# Nanobody substitutions against a YerC/YecD protein

The target is the TrpR-like protein YerC/YecD from Candidatus Berkelbacteria, possibly a single domain of it.

Target sequence: MRKIANRWDAEKMDSQFGVLVKLFSECREEKEHKALLSTLLTSSEKAAIAQRLEIIRRLKKGEIYADICLAMGVSSTTITRSLDLYHKNGEHNATFNKLLMDFKYEPRQPKIKSTYRDPQQQNTAGGVREFLRQEARIKKKSSN

Starting nanobody, numbered sequentially along the chain: EVQLVESGGGLVQAGGSLRLSCVASGIEDFGGLTAWYRQPPGNERDWVATIQGGSTYYADSVKGRFTVSRDNAKNTLYLQMNSLEPEDTATYYCWDLKRSIWGQGTLVTVSS

A model of the two together, with the target as the first chain:
């Protein structure tokens, strides 16, 4: 038997989401957007949303799965899930793509690729540290 | 006008095979990220397979049975489906990320 919460039909859930969208439309400053998001989202939810955004940005620029996996420390499954959300909301894709193309803020990001591996071959934390040590050695050689 | 047109769907018995095609027209470069999705009757559209830069990726439910490939000279994306199961019954869609466009779909029905 399904939970009663799952029996609230999709129409009611769309209406409740519409309240959130309306509230965002009334925000005028970055501070207000941050307050809304920080009040409603957990740290892990914020991280997941930010990760989805960056994955879609990189894919739209033509980056391949393997490079994204290395750069962001994510699995190909995570990339696919981000694409699933993107395409499921296809009626909004034109607007979303325009927002991304007009977006000029570039937060600082590490330039060092992660050493993420396929779960079947996954090496845990040691691989990341070795990658960072090797990157440091390469930079040391270049400066000489 | 850029269009994606799927074909190759039909009725097949369980254990059978089909090859789907997705022909792109009006596209100068059909070599980016492209994918197959499917929508089972009464359900949401699900990811099936992706091809990008020669690399292929598959949903767990189809690994080993389905193969995605691309012929750039013909601007055509393929999905070879083997060992079909009734659960594979769906409308199959191709999708192009660069242009954010879908084809119209081709129906695959797998009878037991």
């Amino acid at each position: 038997m399904r939970k009663i919460a799952n029996r609230w039909d999709a129409e009611k859930m769309d209406s409740q989401f519409g309240v959130l969208v309306k509230l965002f439309s009334e925000c005028r400053e970055e501070k207000e957007h941050k307050a809304l998001l920080s009040t409603l989202l957990t740290s892990s939810e914020k991280a997941a949303i930010a990760q989805r955004l960056e994955i879609i940005r990189r894919l739209k620029k033509g980056e391949i799965y393997a490079d994204i996996c290395l750069a962001m420390g994510v699995s190909s499954t995570t990339i696919t899930r981000s694409l699933d959300l993107y395409h499921k909301n296809g009626e909004h894709n034109a607007t979303f793509n325009k927002l991304l193309m007009d977006f000029k803020y570039e937060p600082r990001q590490p330039k060092i690729k992660s050493t993420y591996r396929d779960p079947q071959q996954q090496n845990t934390a040691g691989g990341v540290r070795e990658f960072l040590r090797q990157e440091a050695r390469i930079k040391k050689k270049s400066s000489n | 006008e850029v269009q994606l047109v799927e074909s190759g769907g039909g009725l097949v018995q369980a254990g059978g095979s089909l090859r789907l095609s997705c022909v792109a027209s009006g596209i100068e470069d059909f070599g980016g990220l492209t994918a197959w999705y499917r929508q089972p009757p009464g359900n949401e559209r699900d990811w099936v397979a992706t091809i990008q830069g020669g690399s292929t990726y598959y949903a767990d439910s189809v690994k080993g049975r389905f193969t995605v490939s691309r012929d750039n000279a013909k601007n055509t994306l393929y999905l070879q489906m083997n060992s079909l199961e009734p659960e594979d019954t769906a409308t199959y869609y191709c999708w192009d990320l660069k242009r954010s466009i879908w084809g119209q779909g081709t129906l695959v029905t797998v009878s037991s």

Every structure and effect described here comes from prediction, not measurement.

## Round 1: Gln52 to Ser, Leu97 to Ile

The binder's Gln52 hydrogen-bonds to the backbone of target Glu63 and Tyr65 and touches Ile64, while its Leu97 meets Leu59 and Lys60. What happens when both are replaced?

Result: Computed binding goes up, and this variant becomes the incumbent. In a shifted pose, Ser52 keeps the Tyr65 backbone bond and Ile97 rests on target Leu83. Binder Tyr37 gains a hydrogen bond to target Asp84, and binder Ser55 reaches Gln121. Neither substitution can be credited alone.

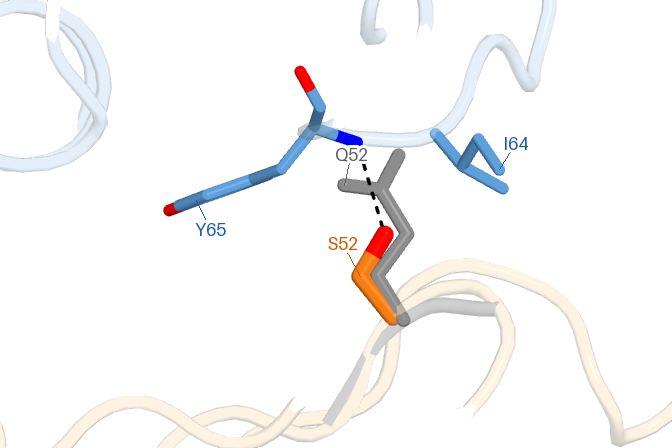
Gln52 to Ser by target Ile64 and Tyr65, with the old binder laid onto the new pose, the old side chain gray, the new one orange and target residues blue. Each close-up shows one of several predicted models, with close polar atoms joined by dashes; a bond that most other predictions lack is treated as absent in the text.

## Round 2: Leu33 to Ile, Ile97 to Leu

Binder Leu33 lies against target Leu59 and Tyr65, and binder Ile97 against Leu83. Does exchanging these isomers matter?

Result: The variant ranks level with the incumbent, which stays. Ile33 keeps the same partners and Leu97 regains target Leu59 and Lys60, but the pose shifts and the bond to Asp84 disappears. Gains and losses may cancel.

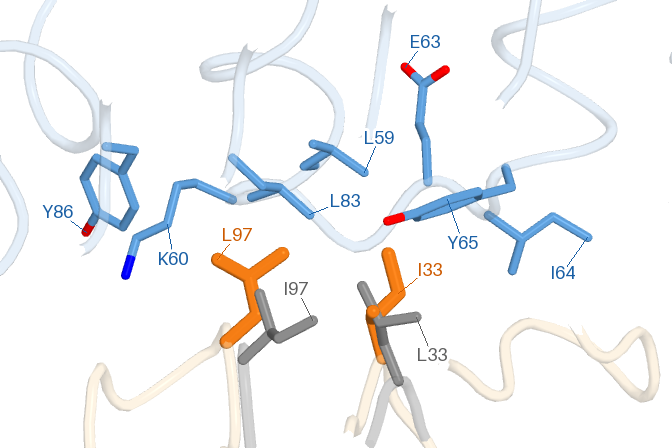
Leu33 to Ile and Ile97 to Leu, with target Leu59, Lys60, Tyr65 and Leu83.

## Round 3: Thr50 to Ser, Tyr57 to Phe

Binder Thr50 touches target Tyr65, and binder Tyr57 contacts Tyr65, Ser76 and Gln121. What if one loses a methyl and the other a hydroxyl?

Result: The pair scores below the incumbent. Ser50 only grazes Tyr65, Phe57 loses Gln121, and the Asp84 bond goes too. Ile97 gains some packing, apparently too little to compensate. Either substitution could be responsible.

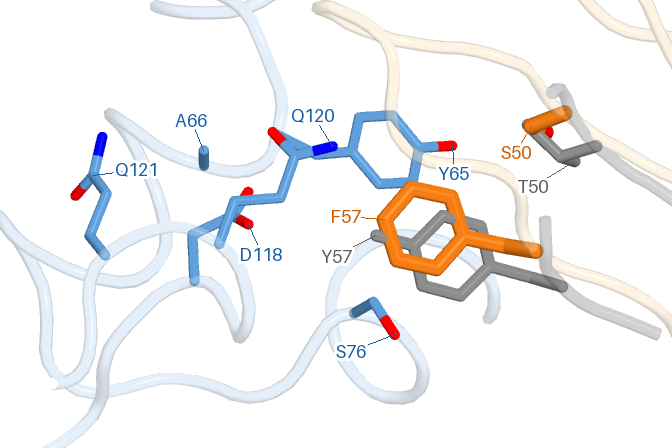
Thr50 to Ser and Tyr57 to Phe, with target Tyr65, Ser76 and Gln121.

## Round 4: Tyr57 to Asn

Can a small amide replace the binder's Tyr57 against target Tyr65, Ser76 and Gln121?

Result: Computed binding goes down sharply. The binder cannot be placed reliably, so new contacts are unknown. Asparagine probably lacks the reach and broad surface that let the ring span these residues.

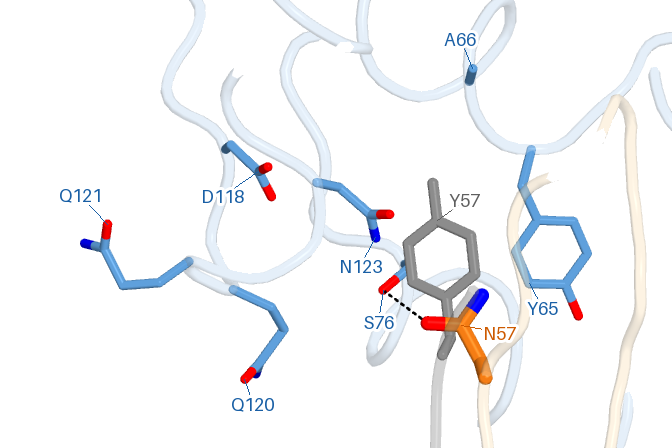
Tyr57 to Asn, with target Tyr65, Ser76 and Gln121.

## Round 5: Ser52 to Lys, Trp95 to Leu

Binder Ser52 bonds to the backbone of target Tyr65, and binder Trp95 lies against Leu83 and His87. How do lysine and leucine fare?

Result: The calculation strongly disfavors the pair and gives no dependable pose. Lysine may be too long for serine's spot, or leucine may cover His87 less well than a ring does; this round cannot separate them.

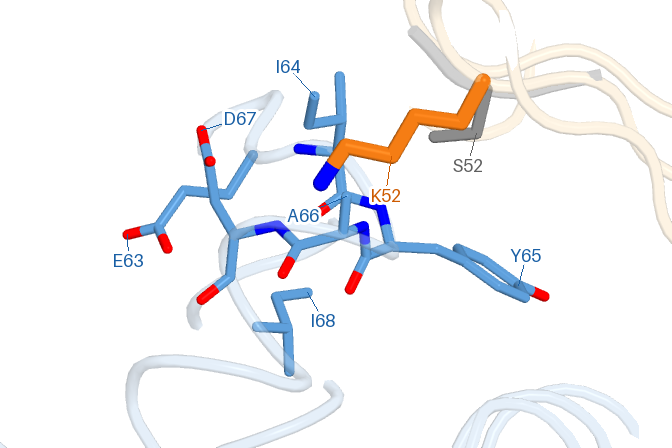
Ser52 to Lys, laid onto the earlier design's pose, with target Glu63, Ile64 and Tyr65.

## Round 6: Ser52 to Asn

Binder Ser52 both touches target Tyr65 and bonds to its backbone. What does asparagine do here?

Result: It ranks lower than the incumbent, and its placement is uncertain. An amide can also form hydrogen bonds, but its size and geometry may fit this backbone less well than a short hydroxyl.

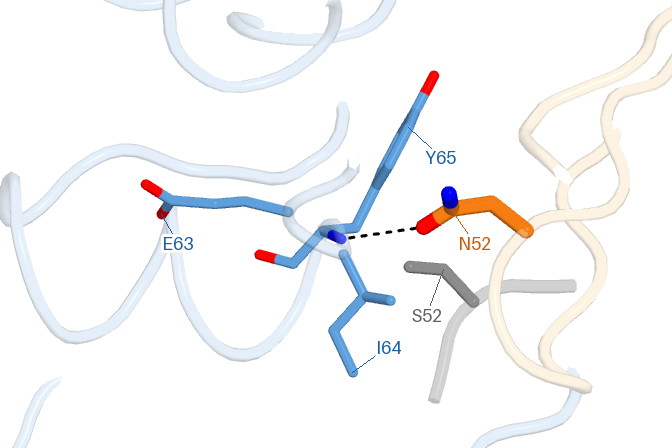
Ser52 to Asn, with target Glu63, Ile64 and Tyr65.

## Round 7: Ser100 to Gly

The binder's Ser100 hydrogen-bonds to target Lys60. What follows from removing its side chain?

Result: Computed binding is essentially unchanged, and serine stays. Gly100 makes only faint contact with Lys60. The bond seems to add little, perhaps because water can satisfy the same groups.

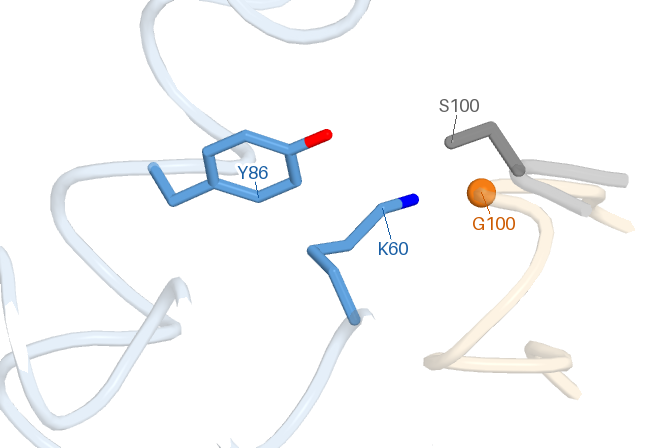
Ser100 to Gly, with target Lys60 and Tyr86.

## Round 8: Thr50 to Tyr, Gly54 to Thr

Binder Thr50 sits against target Tyr65, while binder Gly54 just brushes Thr124. What is the effect of enlarging both?

Result: The change is expected to hurt greatly, and no trustworthy pose emerges. A ring could crowd Tyr65, or the CDR2 loop could need glycine's flexibility, but neither idea is tested separately.

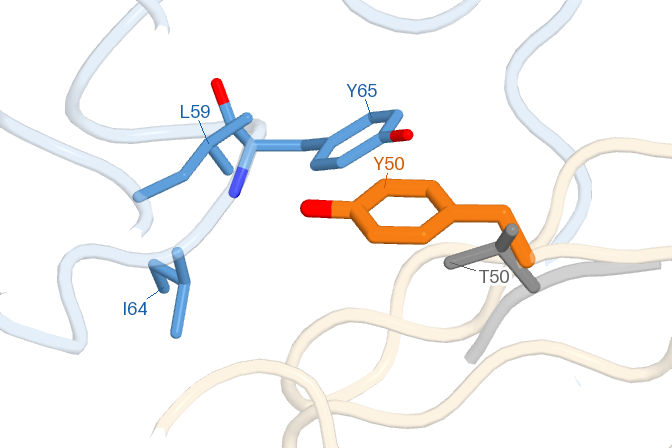
Thr50 to Tyr, laid onto the earlier design's pose, with target Leu59, Ile64 and Tyr65.

## Round 9: Gly53 to Arg, Tyr57 to Gln

Binder Gly53 hardly reaches target Ile64, and binder Tyr57 spans Tyr65, Ser76 and Gln121. How do two long polar side chains compare?

Result: They score far below the incumbent, with the binding position unresolved. Losing the Tyr57 ring could be enough, as round 4 suggests, though arginine may also disturb the loop.

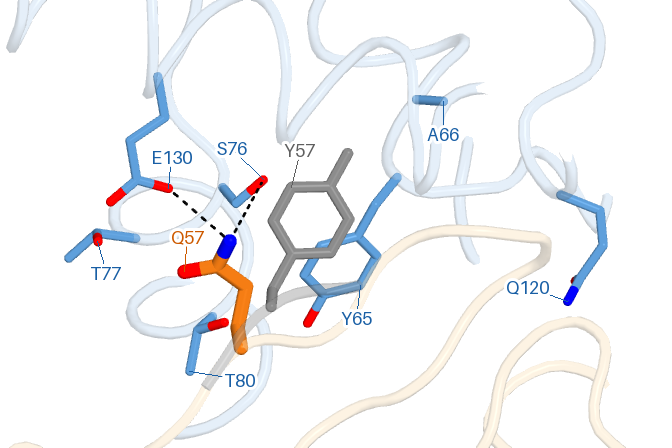
Tyr57 to Gln, with target Tyr65, Ser76 and Gln120.

## Round 10: Thr56 to His

Binder Thr56 shares a backbone-to-backbone hydrogen bond with target Gln122. Does its side chain matter?

Result: The ranking hardly moves, so threonine remains. His56 only skims target Gln120 and Gln122, without the backbone bond. The contacts do not explain why this loss costs so little.

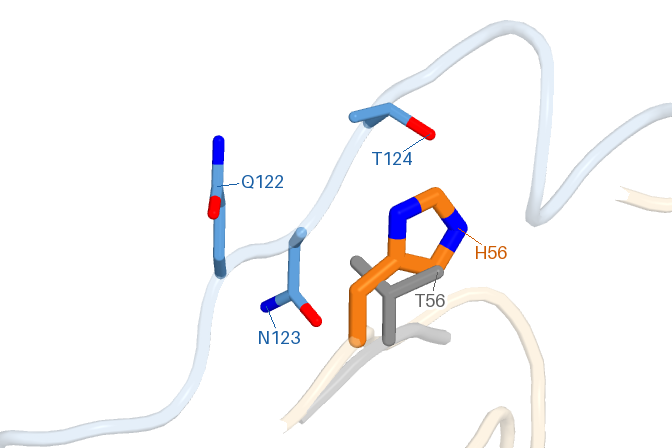
Thr56 to His, with target Gln122, Asn123 and Thr124.

## Round 11: Trp95 to Phe

The binder's Trp95 covers target Leu83 and His87. What does a smaller aromatic ring do?

Result: Phenylalanine is favored by the calculation and joins the incumbent. It keeps His87 but leaves Leu83. As the pose shifts, binder Tyr37 moves its hydrogen bond from target Asp84 to His87, binder Leu33 reaches Gly62, and binder Ile97 reaches Leu59. Less bulk probably lets these neighbors settle against the target.

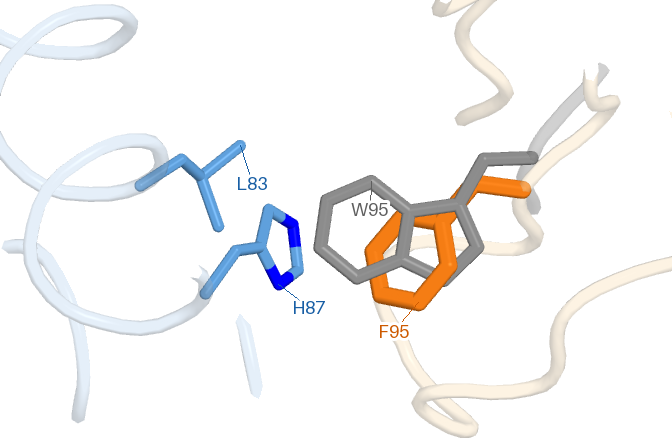
Trp95 to Phe, with target Leu83 and His87.

## Round 12: Leu33 to Asn

Binder Leu33 now touches target Leu59, Gly62 and Tyr65. What if it becomes polar?

Result: Computed binding goes up substantially, and Asn33 is carried forward. It hydrogen-bonds to the backbone of target Glu63 while still contacting Tyr65. The pose shifts, bringing binder Tyr57 against target Gln120 and Gln121 and letting binder Lys63 bond to Gln120. The amide likely satisfies a backbone group that leucine cannot.

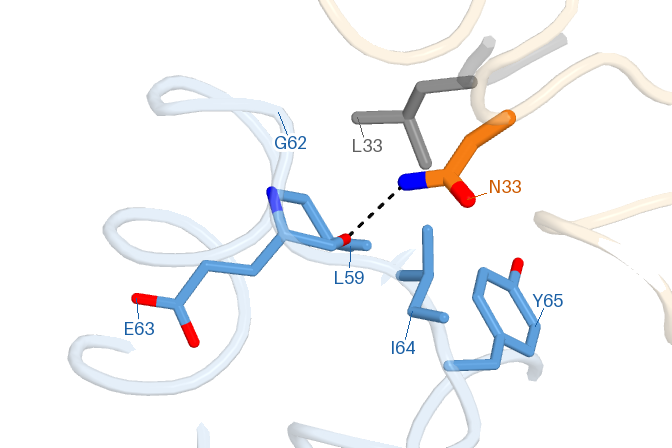
Leu33 to Asn, with target Leu59, Gly62, Glu63 and Tyr65.

## Round 13: Asn33 to Asp, Ser55 to Gly

Binder Asn33 bonds to the backbone of target Glu63, and binder Ser55 bonds to Gln121 and Asn123. How does the design respond to aspartate and glycine?

Result: It ranks far lower than the incumbent. In a different pose, Asp33 bonds to target Tyr65 and Thr80, and Gly55 has no lasting contact. Charged aspartate cannot donate a side-chain hydrogen bond as asparagine does, which may explain the loss, although Gly55 could contribute.

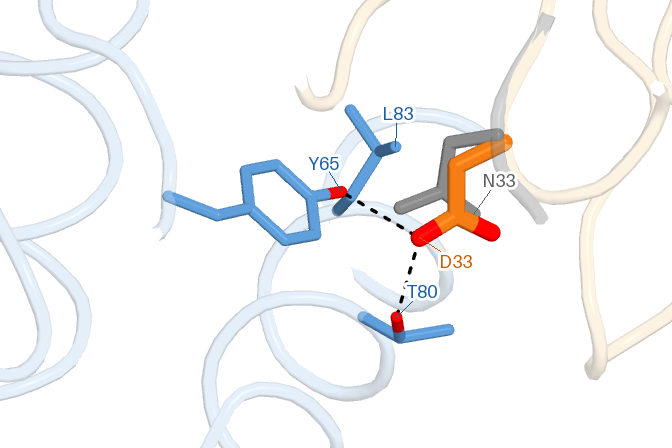
Asn33 to Asp, with the old binder laid onto the new pose, near target Tyr65, Thr80 and Leu83.

## Round 14: Ser55 to Lys

What if binder Ser55, with its bonds to target Gln121 and Asn123, alone becomes lysine?

Result: The two score about alike, and serine is kept. Lys55 lightly touches target Tyr116, Asp118 and Gln120, while binder Tyr57 loses Gln121 and binder Lys63 loses its Gln120 bond. These contacts with a target loop appear dispensable.

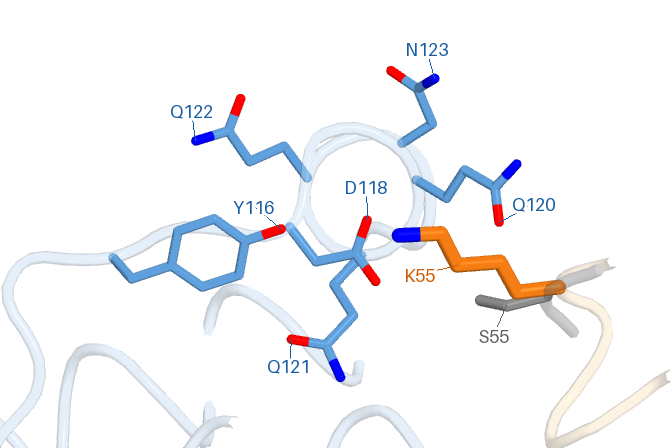
Ser55 to Lys, with target Tyr116, Asp118, Gln120, Gln121 and Asn123.

## Round 15: Asn33 to Leu, Ser52 to Gln

Binder Asn33 and Ser52 hold the target backbone at Glu63 and Tyr65. What happens when both return to their starting residues?

Result: The reversal is strongly disfavored by the calculation, and the pose becomes unreliable. Leucine cannot make the Glu63 bond, consistent with round 12; the share due to Gln52 is unknown.

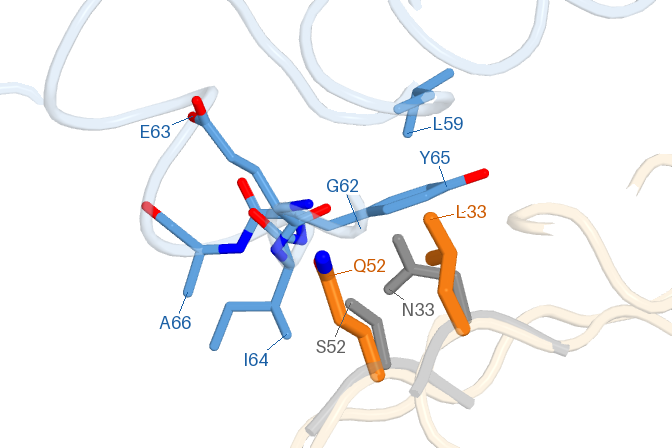
Asn33 to Leu and Ser52 to Gln, laid onto the earlier design's pose, with target Glu63, Ile64 and Tyr65.

## Which design ranks highest?

The round 12 design, carrying Asn33, Ser52, Phe95 and Ile97, scores far above the start. Its predicted interface is moderately confident.

Final sequence: EVQLVESGGGLVQAGGSLRLSCVASGIEDFGGNTAWYRQPPGNERDWVATISGGSTYYADSVKGRFTVSRDNAKNTLYLQMNSLEPEDTATYYCFDIKRSIWGQGTLVTVSS

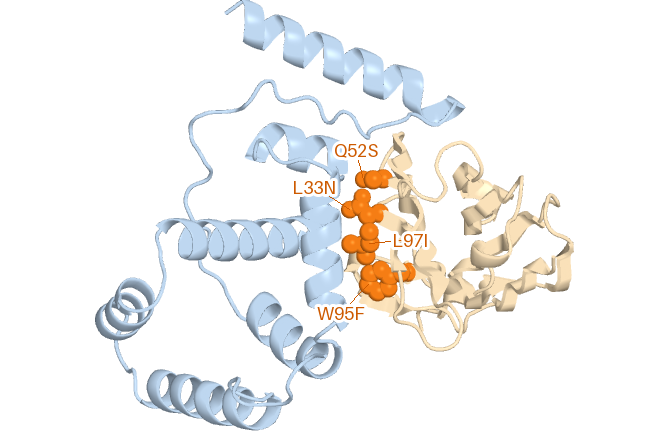
The final complex, with the target pale blue, the binder pale orange and side chains that differ from the start as orange spheres.

## What does this target want from a binder?

The predictions favor small, neutral polar side chains along the target backbone from Glu63 to Tyr65: asparagine at binder position 33 and serine at 52. They also favor aromatic rings, with binder Tyr57 against target Tyr65 and Ser76, and phenylalanine over tryptophan at position 95, beside His87. Binder Ile97 supplies hydrophobic contact with target Leu59, Tyr65 and Leu83.

Binder positions 55, 56 and 100 each tolerate the substitution tried there alone, despite lost hydrogen bonds. The calculation argues against asparagine at 52 or 57. Aspartate at 33, lysine at 52, leucine at 95 and added bulk at 50, 53 or 54 also look risky, though each is tested only alongside another substitution.